Side-chain swaps in a minibinder against a Bacteriovorax glutamine amidotransferase domain-containing protein

Target sequence: MLDKILIIDFEDSFTYNIANVLYAHETSVQVLGHREFFSSLYFDELMKSSQKRALILGPGPGHPDEYIHYQEKIKLLMDKKNLFVMGICLGHQLMGKIAGRRVDYSRHQVHGQSELIEFKGRKIPVQRYNSLSVWEKEKEVDIQEFPRGVSYQFHPESIGTADNDIFFKDLLVFLE

Starting binder: MLTEKEAVEYFRELLEQEDPKNKAEQKEVKAGAMNIALRGLPYPVHNKIFKELHEVADEVFSR

Predicted starting complex, target first:
Amino acid sequence: MLDKILIIDFEDSFTYNIANVLYAHETSVQVLGHREFFSSLYFDELMKSSQKRALILGPGPGHPDEYIHYQEKIKLLMDKKNLFVMGICLGHQLMGKIAGRRVDYSRHQVHGQSELIEFKGRKIPVQRYNSLSVWEKEKEVDIQEFPRGVSYQFHPESIGTADNDIFFKDLLVFLE
Amino acid sequence: MLTEKEAVEYFRELLEQEDPKNKAEQKEVKAGAMNIALRGLPYPVHNKIFKELHEVADEVFSR
């Protein structure tokens, strides 16, 4: 039985930061390893389900090309009408490559630095841990919007503000 | 490899070693302790005890 929120772990040290932000609002939260999810009954069960769910492609080490063999399955997930797909860091880069964007070295490689970003009319401090970025021509793309999804290069789960919830709001509204 | 009961107790010990000064530090300490205590355990075990870990953290931080 699948929970309402599925977090796909790409072997990251901070997976439970993501889970905990979501658990405060929705207790039906499940963490799955990427190999188990994509190579097991979980993917097939999700694709057959008519229930509204959210899928988070989490952060992880390395280059998105290491995971591009999941591309066709991720495309199916992103096209699924009753599924909201969110990408964080590595997941953001994977979704960007699948959408035809380039992933390459960041202009400034950052590990654990807080920066202000503009989101929904506000300037919000976010944490970065990336040496790679999604690029549109010569501009780094920190936020990608999809019909039923969103992705972030930064780590919304790691910001020290009381309101990191703003980055998960569309996901939670979708599940209502 | 830790059992479910041992993992919950290890998580409690990790929390009790910290002295978070505010709610933001409590959230950080809790998430860090989960990432440590669950390391190497199968994902079904993570999911089985996840609610209990939150209850333990609520108890420890309410002291």

All structures and outcomes here came from computational prediction, not lab measurement.

1. The first mutant was F50I, in binder helix 3, where the phenylalanine lay against target Y16, A19, Y23 and V29. Per the model, F50I probably impaired recognition of the target severely. No reliable docking emerged, perhaps because this binding arrangement depended on the ring's broad hydrophobic face.

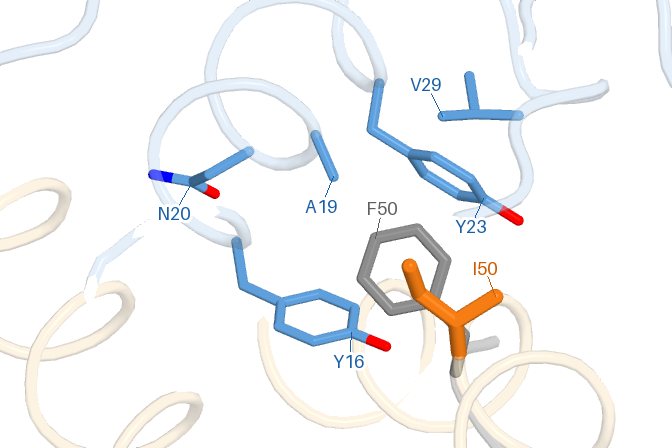
F50I beside target Y16, A19, Y23 and V29, with the old side chain gray, the new one orange and target residues blue. Throughout, dashed lines are the polar contacts of just the one model drawn; some don't hold up in repeat predictions, and the text doesn't count them.

2. Next came M34L, N35R and F50W. In helix 2, M34 had touched target Y16 and N20, while N35 hydrogen-bonded to N17 and the S13 and Y16 backbone. With these swaps, the binder's hold was predicted to loosen sharply. Its placement became uncertain. Lost hydrogen bonds or a crowded tryptophan were plausible causes, but could not be separated.

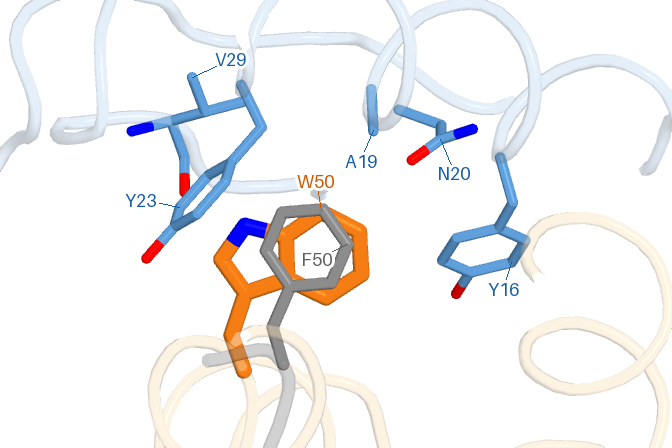
F50W with target Y16, A19, Y23 and V29.

3. This mutant combined A33L, M34L and H54N. Binder A33 had no lasting contact, M34 met target Y16 and N20, and H54, in helix 3, hydrogen-bonded to N20 and leaned on Y23. The modeled complex seemed far more loosely bound. It had no dependable geometry, leaving the responsible swap unclear.

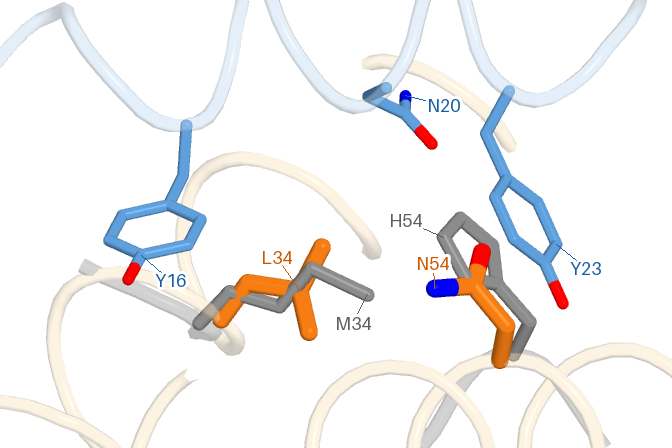
H54N and M34L near target Y16, N20 and Y23.

4. H54N was then tried alone, replacing the histidine beside target N20 and Y23. In the model, it appeared to impair binding. Again the docking was uncertain. The shorter asparagine may have failed to span the gap to those residues in the starting arrangement.

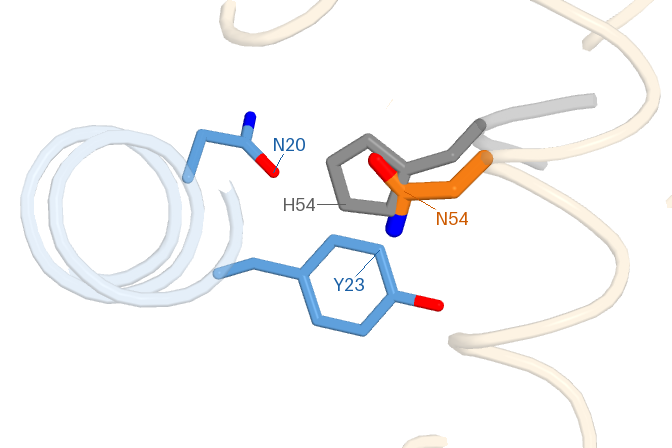
H54N with target N20 and Y23.

5. A24L, N35I and L38K all fell in helix 2. A24 had no regular partner, N35 bonded to the target around N17, and L38 rested on target Y16. Recognition was predicted to suffer badly, and no trustworthy complex formed. Isoleucine cannot make side-chain hydrogen bonds, and lysine brought charge to a hydrophobic contact, so either could have hurt.

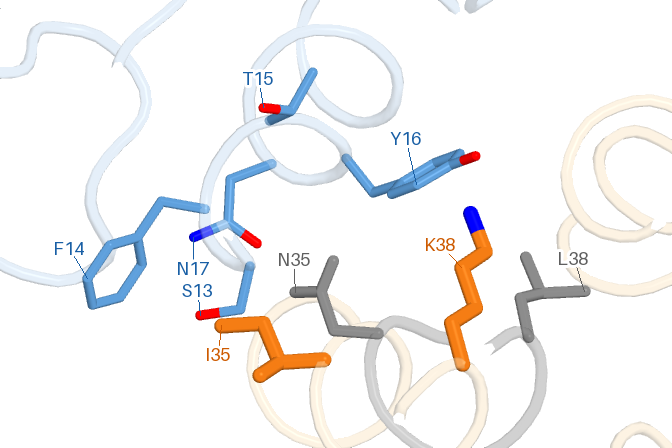
N35I and L38K along target S13 through N17.

6. A31S, N47S and H54N went in together. Binder A31 had touched target N17, N47 had met Q30 and bonded to the V31 backbone, and H54 had engaged N20 and Y23. The predicted hold tightened greatly, making this the new baseline. The binder shifted: S31 hydrogen-bonded to target N17, S47 bonded to the T27 backbone and paired backbone to backbone with V29, and N54 only grazed N20 and Y23. Binder R39 gained a salt bridge to target D9 and a bond to the D12 backbone, while binder H46 left Y16. A small residue at 47 may have let the backbones approach, though no swap could be credited individually.

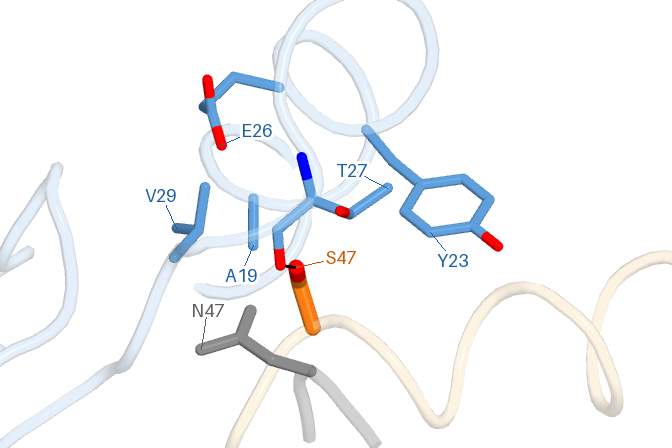
N47S near target Y23, T27 and V29, with the old binder superimposed on the new pose.

7. The next swaps were Y43S, S47R and N54A. Y43, in the binder's loop, had hydrogen-bonded to target D9 and covered V31, L32, G33 and E36. S47 had bonded to the target backbone at T27 and V29, while N54 contributed little contact. The computed complex seemed much looser and lacked a credible docking. Removing the ring or forcing arginine against the strand could each explain that.

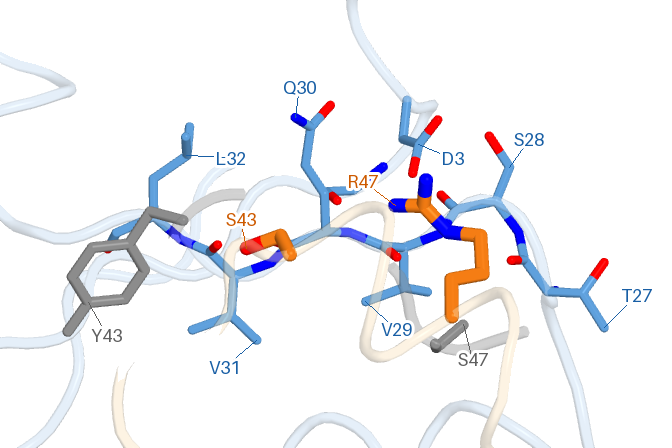
Y43S and S47R near target T27 through L32, with the mutant overlaid on the earlier design's pose.

8. L38P, P44S and K48D replaced a leucine on target Y16, a loop proline on target L32, and a helix 3 lysine with no stable partner. Modeled binding appeared greatly impaired. P38 still touched Y16, but S44 merely brushed Q30, D48 found no partner, and binder Y43 lost target D9. Adding proline to a helix while removing it from the loop may have distorted both.

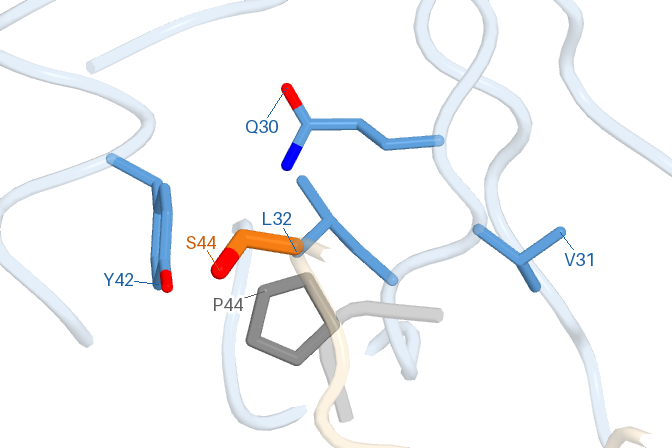
P44S near target Q30, V31, L32 and Y42.

9. Y43R alone replaced the tyrosine spanning target D9, V31 through G33, and E36. Per the model, recognition probably deteriorated sharply. Yet arginine kept most contacts, salt-bridged to target D9 and hydrogen-bonded to Y16. The contacts did not explain the drop, though a rigid ring may fit that strand better than a flexible charged chain.

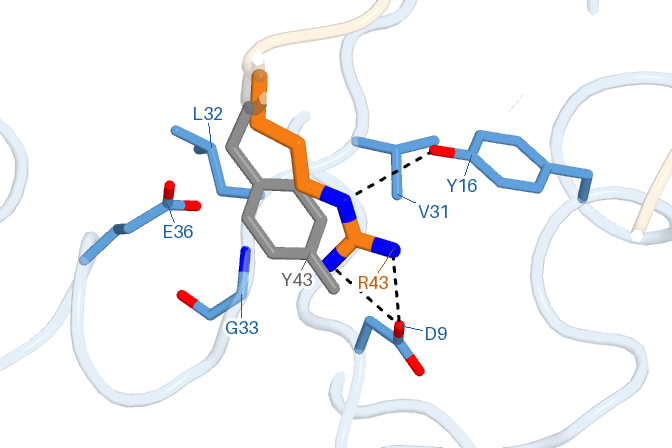
Y43R with target D9, Y16, V31, L32 and E36.

10. R39D changed the helix 2 arginine that paired with target D9 and bonded to the D12 backbone. The hold was expected to loosen drastically. The aspartate lost both interactions and only skimmed target Y16. A short, negative side chain presumably suited this acidic patch poorly.

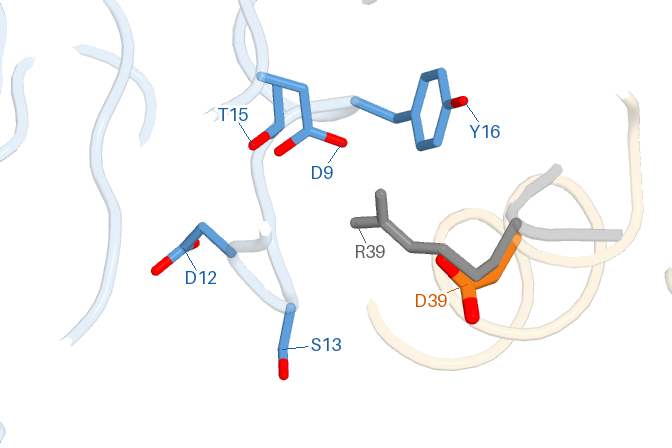
R39D near target D9, D12 and Y16.

11. M34D replaced the methionine lying against target Y16 and N20. The predicted complex seemed far more loosely bound, with no convincing placement. Aspartate offered little nonpolar surface for the tyrosine, and burying its charge was probably costly.

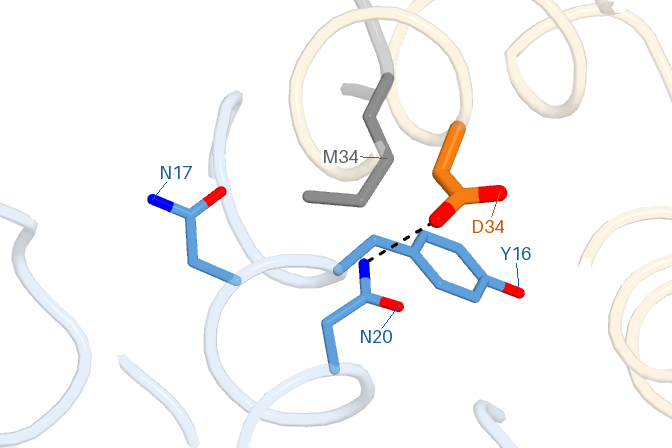
M34D with target Y16, N17 and N20.

12. S31A reverted the serine that hydrogen-bonded to target N17. Modeled binding appeared essentially unaffected, and the baseline kept serine. Alanine touched target I159, while binder E28 lost its contact there. The hydrogen bond thus looked dispensable, suggesting that A31S had not driven the gain in mutant 6.

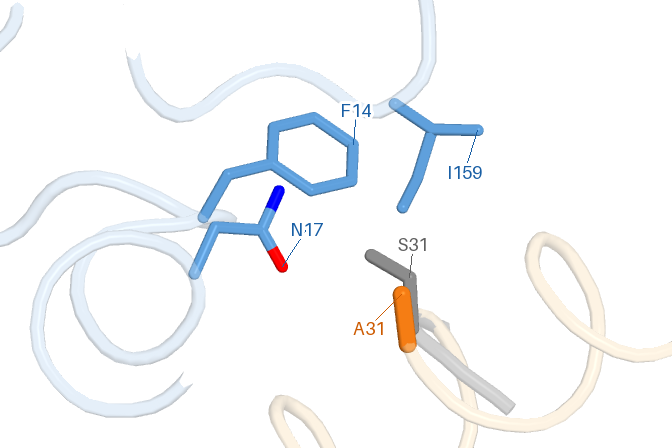
S31A near target F14, N17 and I159.

13. M34Y put a ring in place of the methionine on target Y16 and N20. Per the model, it probably enhanced recognition, and it became the baseline. Tyrosine retained both contacts, added N17, and hydrogen-bonded to N17 and N20. Its ring and hydroxyl seemed suited to this partly aromatic, partly polar surface.

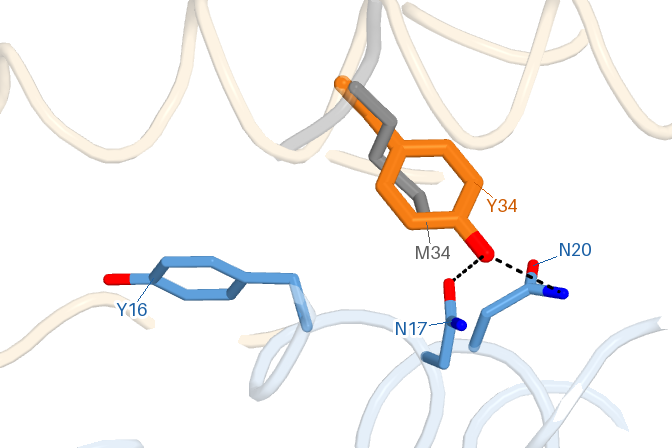
M34Y with target Y16, N17 and N20.

14. Y34L, K48S and F50V followed. Binder Y34 had engaged target Y16, N17 and N20, K48 had grazed Y23, and F50 now sat on A19, N20 and Y23. The predicted hold tightened, and all three swaps entered the baseline. L34 packed against Y16 and N20 without the hydrogen bonds, S48 had no steady partner, and V50 kept the phenylalanine's contacts. Binder N54 gained a hydrogen bond to target N20 and packing on Y23. Valine may have let helix 3 settle closer in the shifted arrangement, whereas isoleucine had been tested only in the original one. No swap was isolated.

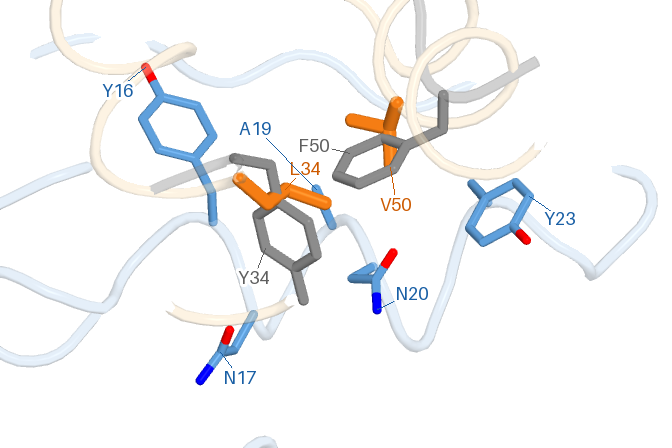
F50V and Y34L beside target Y16, A19, N20 and Y23.

15. G32H replaced a helix 2 glycine that scarcely reached target F14. The modeled complex seemed about as tightly bound, so glycine stayed. Histidine did pack against F14, but this apparently peripheral contact added little.

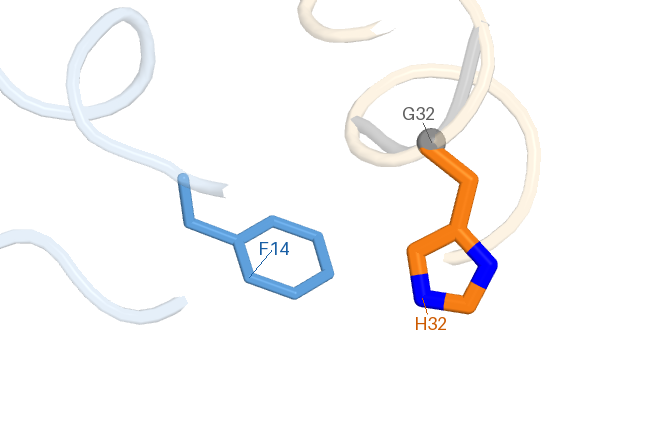
G32H next to target F14.

16. N35Y, R39L and V45W came together. Binder N35 had nestled against target S13 and F14 and bonded to N17 and the Y16 backbone. R39 had held D9 and D12, and loop residue V45 had touched Y16 and paired with the V31 backbone. Predicted binding was severely impaired, with no reliable docking. Lost polar bonds and added bulk were both plausible causes.

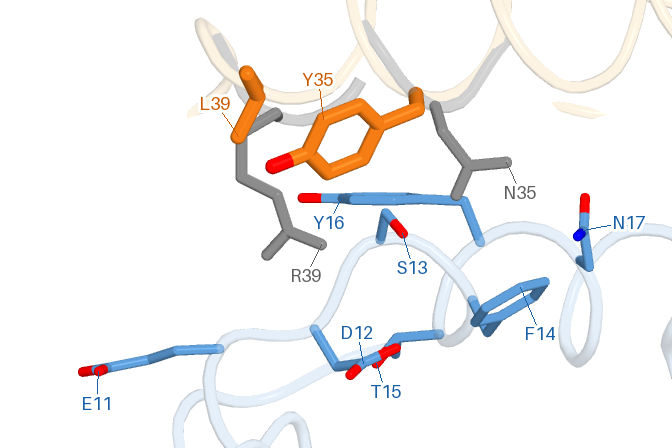
N35Y and R39L along target E11 through N17.

17. N35D changed just the asparagine bonded to target N17 and the Y16 backbone. Per the model, it probably weakened recognition. Aspartate lost those bonds and touched only target S13. Binder L34 also lost Y16, although R39 gained it. With shape nearly unchanged, the missing amide donor or the added charge was the likely cause.

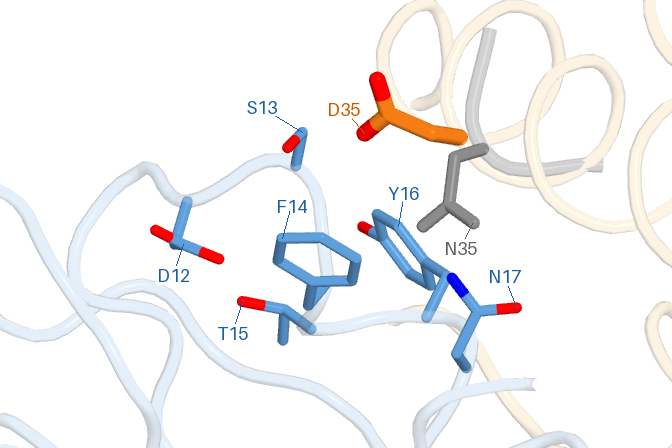
N35D along target D12 through N17.

18. P44E replaced the loop proline resting on target L32. The hold was predicted to loosen greatly, and the binder's position became uncertain. Proline may have both braced the loop and supplied a nonpolar contact, roles a flexible glutamate fills poorly.

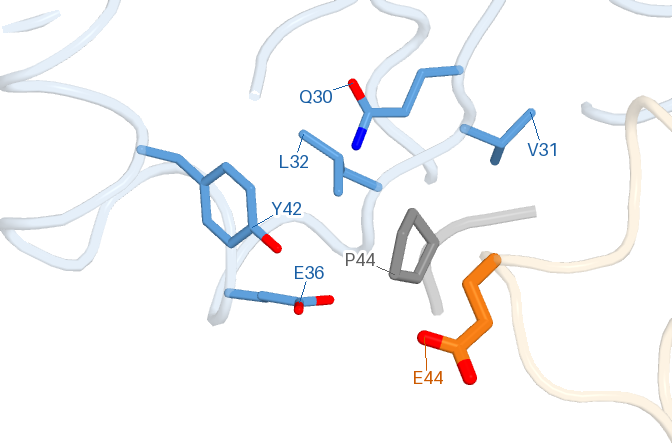
P44E near target Q30, L32, E36 and Y42.

The best design was mutant 14, carrying A31S, M34L, N47S, K48S, F50V and H54N. It had a confidently modeled interface and was predicted to bind far better than the start.

Final binder: MLTEKEAVEYFRELLEQEDPKNKAEQKEVKSGALNIALRGLPYPVHSSIVKELNEVADEVFSR

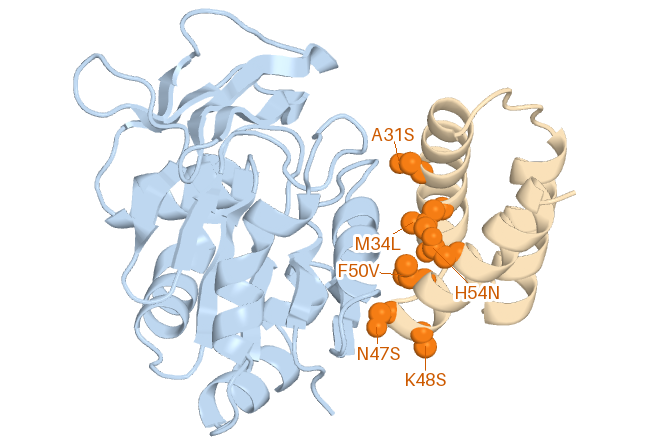
The final complex, with the target pale blue, the binder pale orange and side chains differing from the start as orange spheres.

The predictions favored a binder that gripped both the target's Y16 to Y23 helix and its V29 to G33 strand. Against the helix, they favored uncharged, largely hydrophobic side chains at binder 34 and 38, and asparagine at 35 for hydrogen bonding. Valine at 50 and asparagine at 54 suited target N20 and Y23, though they were seen to work only in the shifted arrangement and alongside other swaps.

Along the strand, the favored binder had tyrosine at 43, proline at 44, and backbone pairing through V45 and a small S47. Arginine at 39 complemented target D9. Binder 31 and 32 tolerated the swaps tried. The predictions argued against acidic residues at binder 34, 35, 39 and 44, and against trading the Y43 ring for arginine, even with a salt bridge on offer.